Client: Which surface of the target does the binder cover?

Consultant: It covers a face made mostly of beta strands, with a few loop residues, on the mycobacterial lipoprotein LpqH. Acidic, basic and nonpolar side chains lie close together there.

Client: The binder is a nanobody, and both chains are numbered sequentially, without an antibody scheme.

The target, possibly one domain of the protein: MKSTTTSTDASATHSDSLTLAGTAFPLHDVQCRDMGGAVIVTAKTQSGEGVTVDAAGGKLETLDFSAGGIAYFWEPTSTGGAPPPTLTRDGDNYTVTGKIKQLHDYTKLSDFTFRATCPR

The starting nanobody: QVQLQESGGGLVQAGGSLRLSCAASERLSEIYAMGWFRQGPGKEREFAAAIRLRSGRTYYADSVKGRFTISRDNDKNTVYLQMNSLKPDDTAVYYCAANTDAAGFFLDFDDDYFYWGQGTQVTVSS

Predicted starting complex, target first:
Amino acid sequence: MKSTTTSTDASATHSDSLTLAGTAFPLHDVQCRDMGGAVIVTAKTQSGEGVTVDAAGGKLETLDFSAGGIAYFWEPTSTGGAPPPTLTRDGDNYTVTGKIKQLHDYTKLSDFTFRATCPR
Amino acid sequence: QVQLQESGGGLVQAGGSLRLSCAASERLSEIYAMGWFRQGPGKEREFAAAIRLRSGRTYYADSVKGRFTISRDNDKNTVYLQMNSLKPDDTAVYYCAANTDAAGFFLDFDDDYFYWGQGTQVTVSS
């Protein structure tokens, strides 16, 4: 017996967002593409700033976040003294957490959480 | 607005090398990505290589990986494409392209690049 179909969006547990230094930035226009073995996830903030995660072979390669008028950057050789961020994949869901430095001031580290679901 | 000027094309024997240059009218720190696309005789324009200028991260089409190297010189506002082990199939007009927008686009998609050079011919003879 099948009653009314509930379409409540259970993906509320995986809302596309970037939290950076305690400020949440909802993300939209999430796109994912395989570029020669690297999976690139891109998204935009509500103000149109860009966010990019580059993961190759399941391994984080670069993070490039522009949000709230500030640019942040991470790569394995430019960490600002923080441990590498953690990448977790669950199907199409990407989560990256950790600390990221400002592009123009490597002494300023911020906590961040990036969550995005690749559209099918 | 970014203006791009390619140079370094020419005729070369198979197995040879060429280096293409693309000078930008803006400092490279003001450009998010630059790339090289090519169009061979009777073919559609295709991605060859790109560099994300904030991080220095590079990307290559499978057909050129291991033979081509994209690099930059921030002091000269120039991006280079070093092409080694050239094959006749590499014969094409090579275009430099740039996007000044923030992150959030794909480097291998020509429709996401808004600034283009006029192209330089590379001809590889057997």

Consultant: All structures and outcomes here are computed, and none has been tested experimentally. Each candidate is compared with the template, the best design so far.

Client: Is the p.Ser55Gly candidate predicted to bind worse than the starting template?

Consultant: No, better. In CDR2, Ser55 rests against target Phe73, whereas glycine only grazes target Phe73 and Glu75. In CDR3, Ala103 gains contact with target Asp64. Removing the side chain may let the binder settle more comfortably. The template takes Gly55.

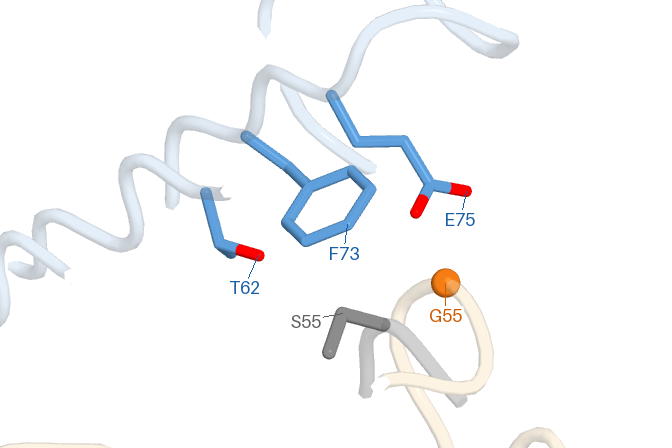
The p.Ser55Gly site with target Thr62, Phe73 and Glu75, the old side chain gray, the new one orange and target residues blue. Throughout, dashed lines are the polar contacts of just the one model drawn; the text counts only contacts that most of the models share.

Client: Should p.Gly104Asn be considered a gain-of-binding edit?

Consultant: No, it is predicted to lose binding. The backbone of Gly104 in CDR3 hydrogen-bonds to target Thr52. Asparagine gives that up and leans on target Lys44, while binder Ala103 leaves target Asp64. This template probably depends on that backbone bond, so Gly104 stays.

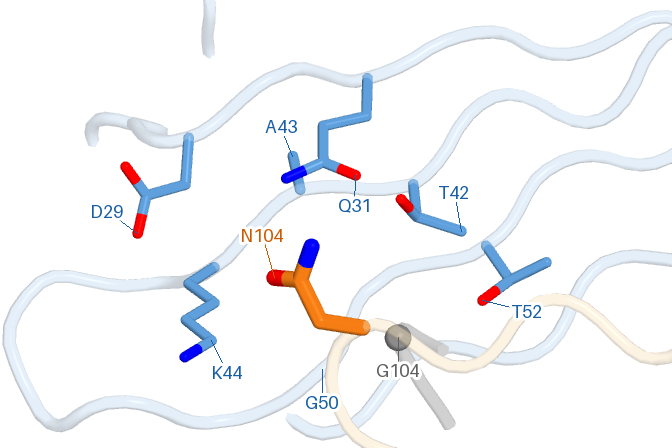
The p.Gly104Asn edit with target Thr42, Lys44 and Thr52.

Client: Would p.Ala103Gln help or hurt the interaction?

Consultant: The prediction is that it hurts. Alanine touches target Asp64, but the longer glutamine only skims target Lys44, Gly48, Glu49 and Gly50. The binder's Gly104 also loses its bond to target Thr52, apparently with nothing firm in return.

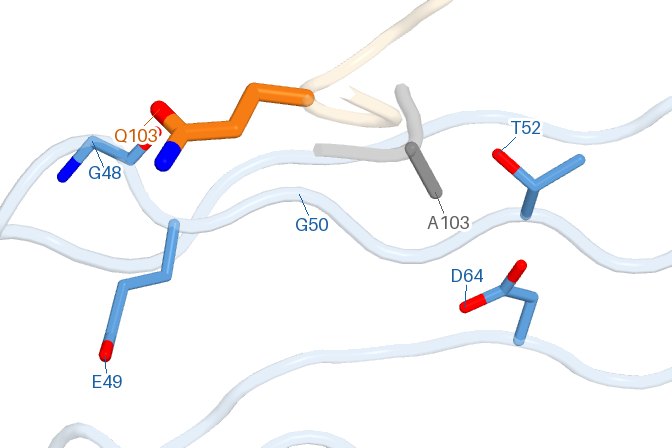
The p.Ala103Gln edit with target Gly48, Glu49, Gly50 and Asp64.

Client: True or false: p.Phe106His would boost affinity.

Consultant: False; predicted affinity falls sharply. This CDR3 phenylalanine lies across target Gln31, Cys32, Arg33, Ile40 and Thr42. With histidine, no reliable binding arrangement emerges. A smaller, more polar ring is presumably a poor cover for the nonpolar parts of that patch.

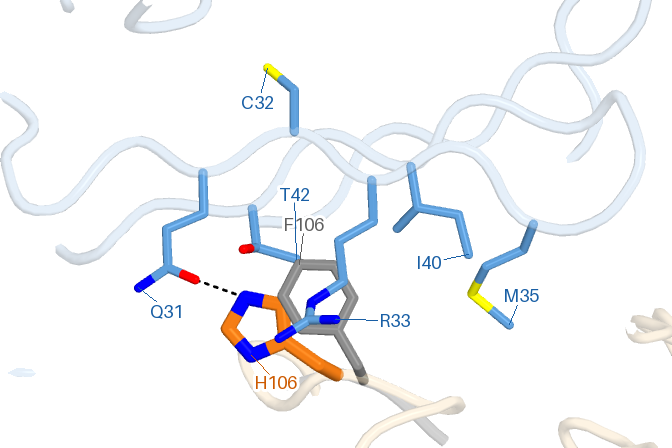
The p.Phe106His edit with target Gln31, Arg33, Ile40 and Thr42.

Client: Assume p.Ala103Asp is introduced. Is binding predicted to drop?

Consultant: Yes, steeply. Alanine sits against target Asp64, and with aspartate the binder cannot be placed with confidence. Repulsion between neighbouring carboxylates is a plausible cause.

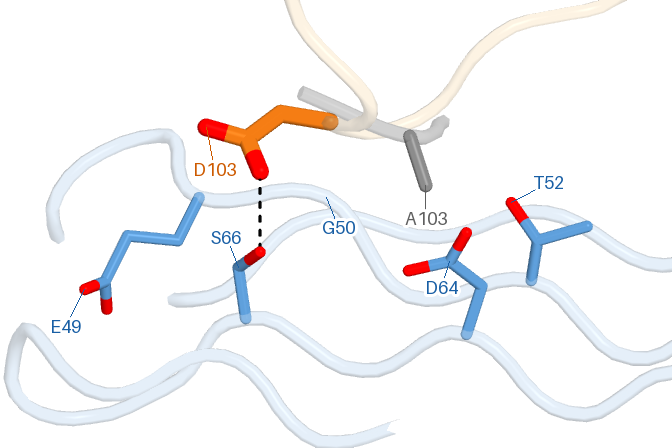
The p.Ala103Asp edit with target Glu49, Thr52 and Asp64.

Client: Suppose we make p.Ala103Leu instead. What happens to binding?

Consultant: It is expected to weaken. Leucine trades alanine's contact with target Asp64 for one with target Glu49. Binder Arg52 gains a salt bridge to target Asp64, but the Gly104 backbone again loses target Thr52. Extra bulk seems to displace this template's loop, and Ala103 stays.

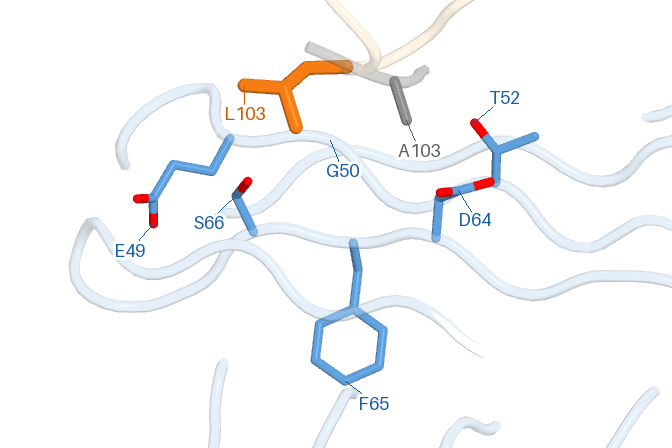
The p.Ala103Leu edit with target Glu49, Thr52 and Asp64.

Client: Is the p.Tyr59Lys candidate a worse binder than the template?

Consultant: Yes, far worse in the prediction. Tyr59 in CDR2 lies against target Met35 and Ile40 and hydrogen-bonds to target Asp54. Lysine yields no trustworthy complex. It could in principle pair with the aspartate, but a flexible, charged chain probably cannot replace the ring on that hydrophobic surface.

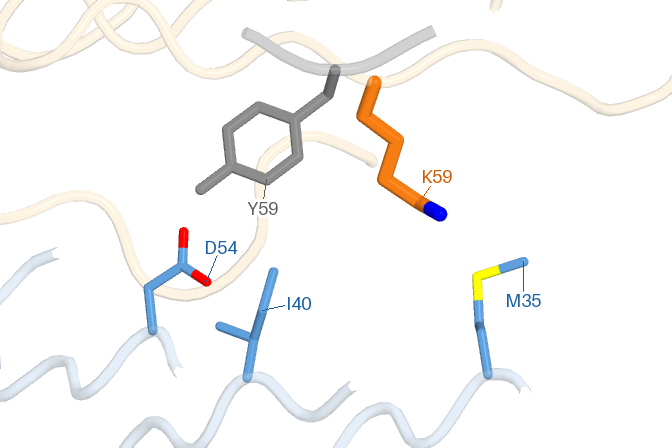
The p.Tyr59Lys edit with target Met35, Ile40 and Asp54.

Client: Does p.Tyr59Pro count as a gain-of-binding edit?

Consultant: No, modelled binding declines. Proline keeps target Met35 but loses Ile40 and the bond to Asp54, consistent with its short reach and lack of a hydroxyl. In CDR1, Tyr32 also loses its contact and hydrogen bond with target Asp64. The template keeps Tyr59.

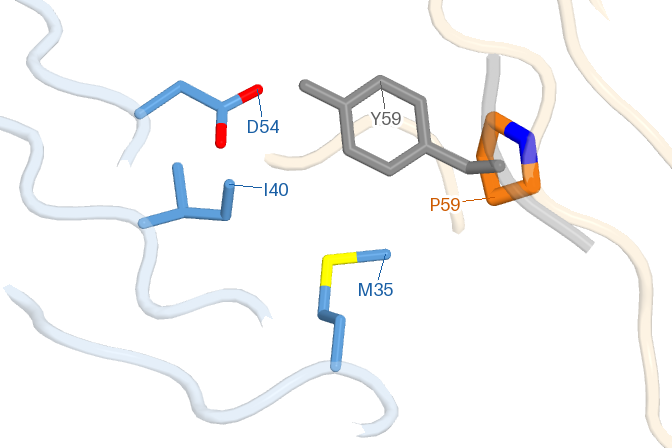
The p.Tyr59Pro edit with target Met35, Ile40 and Asp54.

Client: Would p.Ala102Val together with p.Tyr113Asp help or hurt?

Consultant: They are predicted to help. Both are in CDR3. Ala102 only brushes target Ser66, whereas valine nestles against target Gly50 and Asp64, and its backbone hydrogen-bonds to target Thr52. Neither residue at binder position 113 makes steady contact.

The binder also shifts. Its framework Phe47 meets target Met35, and its Arg52 forms salt bridges with target Asp64 and Glu75. Meanwhile binder Ala103 leaves target Asp64, Gly104 gives up target Thr52, and Phe106 leaves target Gln31. Valine shows the visible change, but neither edit is tested alone, so the credit stays with the pair. Both enter the template.

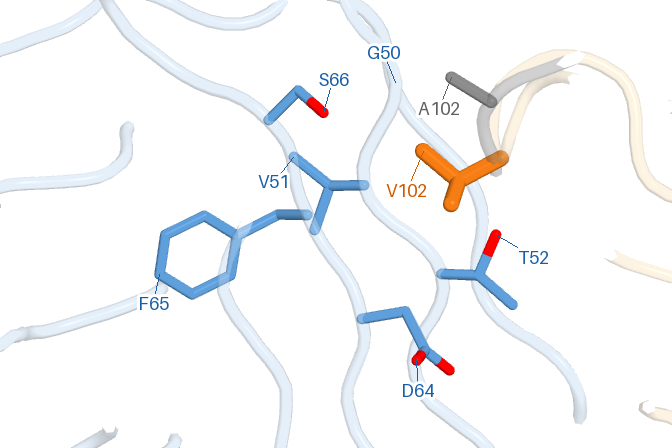
The p.Ala102Val edit with target Gly50, Thr52, Asp64 and Ser66.

Client: True or false: p.Arg54Asn with p.Arg57Glu would raise affinity.

Consultant: False; computed affinity drops heavily. In CDR2, Arg54 forms a salt bridge with target Asp64 and touches target Phe73 and Leu103. Binder Arg57 pairs with target Asp54 and lies along target Glu61. The edited binder finds no convincing placement. Losing positive charge and adding negative charge over acidic ground is the likely problem, though each edit's share is unknown.

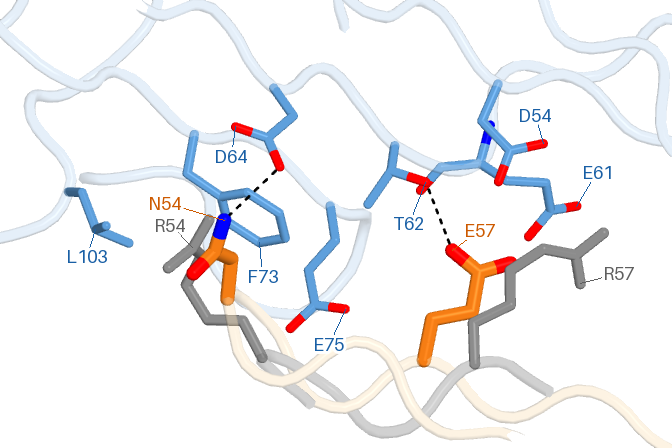
The p.Arg54Asn and p.Arg57Glu edits with target Asp54, Glu61, Asp64 and Phe73.

Client: Assume p.Arg52Trp goes in. Is binding predicted to fall?

Consultant: Yes, it is. This CDR2 arginine touches target Thr62 and bridges to target Asp64 and Glu75. Tryptophan lies against target Thr52 and Asp64 but cannot form salt bridges. Binder Tyr32 also loses target Asp64, and binder Arg57 loses its close packing with target Asp54. Charge appears more useful here than aromatic bulk.

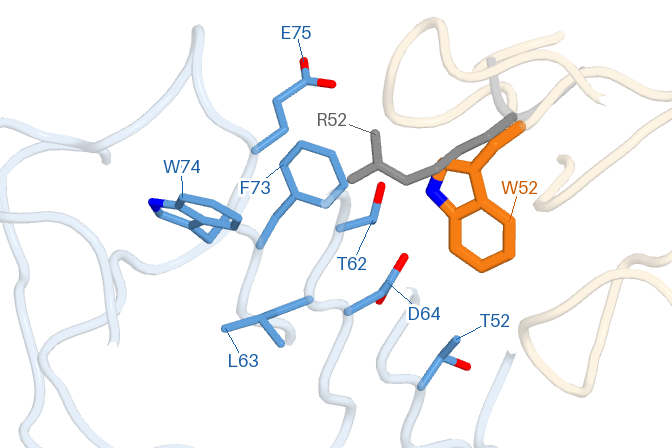
The p.Arg52Trp edit with target Thr52, Thr62, Asp64 and Glu75.

Client: Suppose p.Arg54Glu is introduced alone. What would binding do?

Consultant: It is predicted to weaken greatly. Glutamate retains arginine's contact with target Phe73 but loses target Leu103 and the salt bridge to target Asp64. This isolates binder position 54 and suggests that an acid is badly suited to the acidic cluster.

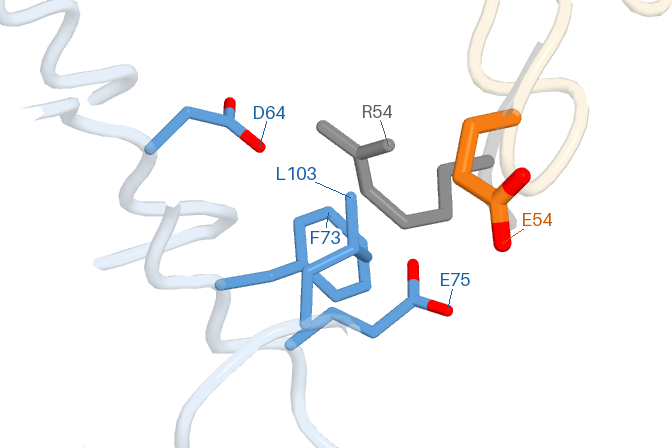
The p.Arg54Glu edit with target Asp64, Phe73, Glu75 and Leu103.

Client: Is the p.Ala103His candidate worse at binding than the template?

Consultant: No, it is predicted to be better. Alanine now sits against target Lys44 and Gly50, and histidine keeps those partners. Elsewhere in CDR3, Phe105 gains contact with target Thr52 and Asp111 forms a salt bridge with target Lys44, although the Leu107 backbone loses its hydrogen bond to target Arg33.

The benefit may therefore be indirect. Glutamine, aspartate and leucine were tried before the binder shifted, so this doesn't show that histidine alone can fit. His103 joins the template.

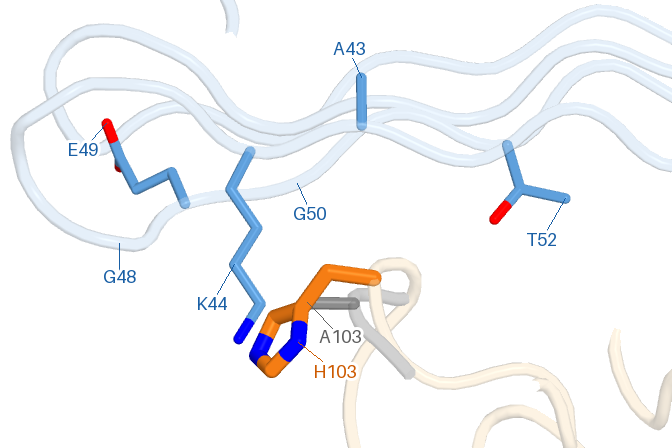
The p.Ala103His edit with target Lys44, Gly48, Glu49 and Gly50.

Client: Should p.Tyr32Leu with p.Arg54Lys be considered a gain-of-binding pair?

Consultant: No, the predicted loss is large. Tyr32 touches and hydrogen-bonds to target Asp64, while leucine meets target Leu103 instead. Lysine keeps arginine's contacts with target Phe73 and Leu103, but not the salt bridge to Asp64. Binder Arg52 also loses target Glu75, among other rearrangements. Weakening the network around target Asp64 probably matters, but the edits cannot be judged separately.

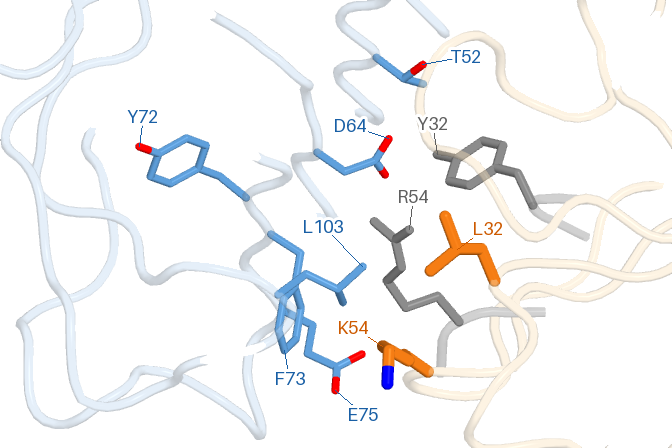
The p.Tyr32Leu and p.Arg54Lys edits with target Asp64, Phe73 and Leu103.

Client: Would p.Tyr59Trp help or hurt?

Consultant: It is expected to hurt badly. Tryptophan keeps tyrosine's contact and hydrogen bond with target Asp54, but exchanges target Met35 and Ala38 for Ile40. Binder Arg57 loses its packing against target Asp54 and its salt bridge to target Glu61, while binder Leu107 regains its backbone bond to target Arg33. The larger ring may disturb its neighbour, though the contacts don't fully explain so large a loss.

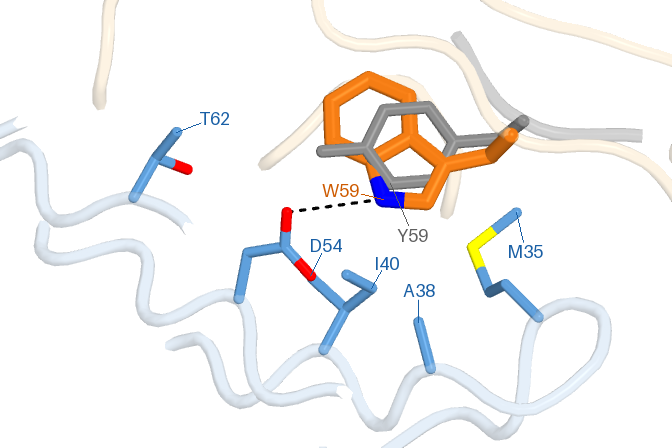
The p.Tyr59Trp edit with target Met35, Ala38, Ile40 and Asp54.

Client: True or false: p.Gly55Tyr with p.Phe109Leu would boost affinity.

Consultant: False; predicted affinity is much lower. Glycine scarcely reaches target Glu75, whereas tyrosine presses against target Asp64, Phe73 and Leu103. Position 109 in CDR3 has no steady contact either way. Binder Asp101 gains a salt bridge to target Lys44, but Tyr32 loses target Asp64 and Arg52 loses target Thr62. The new ring may crowd out existing partners, although the leucine could contribute too. Neither edit is kept.

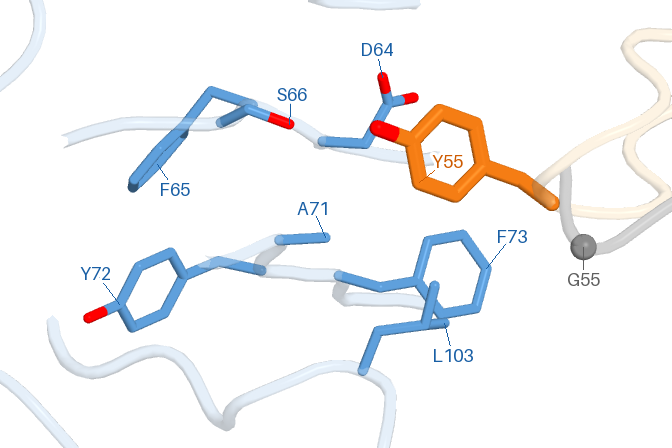
The p.Gly55Tyr edit with target Asp64, Phe73 and Leu103, the old binder laid onto the new pose.

Client: Assume p.Gly104Asn is introduced into the current template. Is binding predicted to drop?

Consultant: No, it is predicted to rise. Glycine now has no steady contact, and asparagine only grazes target Thr52. Binder Tyr32 gains contact with target Thr52, Val102 trades target Gly50 for Ser66, and His103 hydrogen-bonds to the backbone of target Gly48.

Earlier, this edit cost a backbone bond to target Thr52. Binder Val102 now supplies that bond, which may free asparagine to reshape the loop. The template takes Asn104.

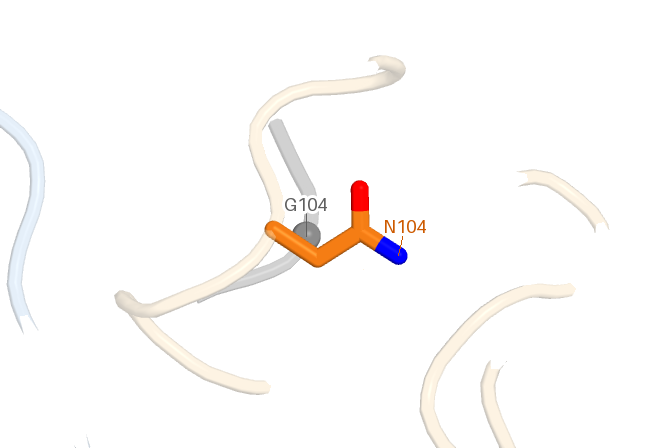
The p.Gly104Asn edit, with no target residue close enough to be drawn.

Client: Which design comes out best overall?

Consultant: That last candidate, carrying p.Ser55Gly, p.Ala102Val, p.Ala103His, p.Gly104Asn and p.Tyr113Asp. It is predicted to bind far better than the starting nanobody, with a confidently modelled interface.

Its sequence: QVQLQESGGGLVQAGGSLRLSCAASERLSEIYAMGWFRQGPGKEREFAAAIRLRGGRTYYADSVKGRFTISRDNDKNTVYLQMNSLKPDDTAVYYCAANTDVHNFFLDFDDDDFYWGQGTQVTVSS

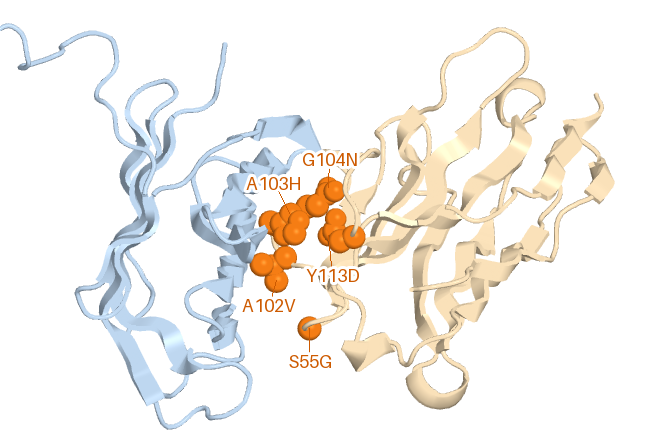
The whole final complex, with the target pale blue, the binder pale orange and side chains that differ from the start as orange spheres.

Client: What does this target want from a binder?

Consultant: The predictions favor arginines at binder positions 52, 54 and 57, facing target Asp54, Glu61, Asp64 and Glu75, with binder Tyr32 also bonding to Asp64. They favor tyrosine at 59, which combines a ring for target Met35 and Ile40 with a hydroxyl for target Asp54, and glycine at 55.

In CDR3, they favor a backbone bond to target Thr52, here from Val102, followed by His103 and Asn104 in the shifted arrangement. Binder Phe105 and Leu107 end up covering the target strands around Ile40 and Thr42, where Phe106 starts out, while binder Asp108 and Asp111 pair with target Lys44.

They disfavor acids near target Asp64, trading the arginines away, histidine at binder position 106, shorter, larger or charged replacements for Tyr59, and probably bulk at 55. Preferences at binder positions 103 and 104 seem to depend on how the loop sits, so an edit that is disfavored on one template can be favored on another.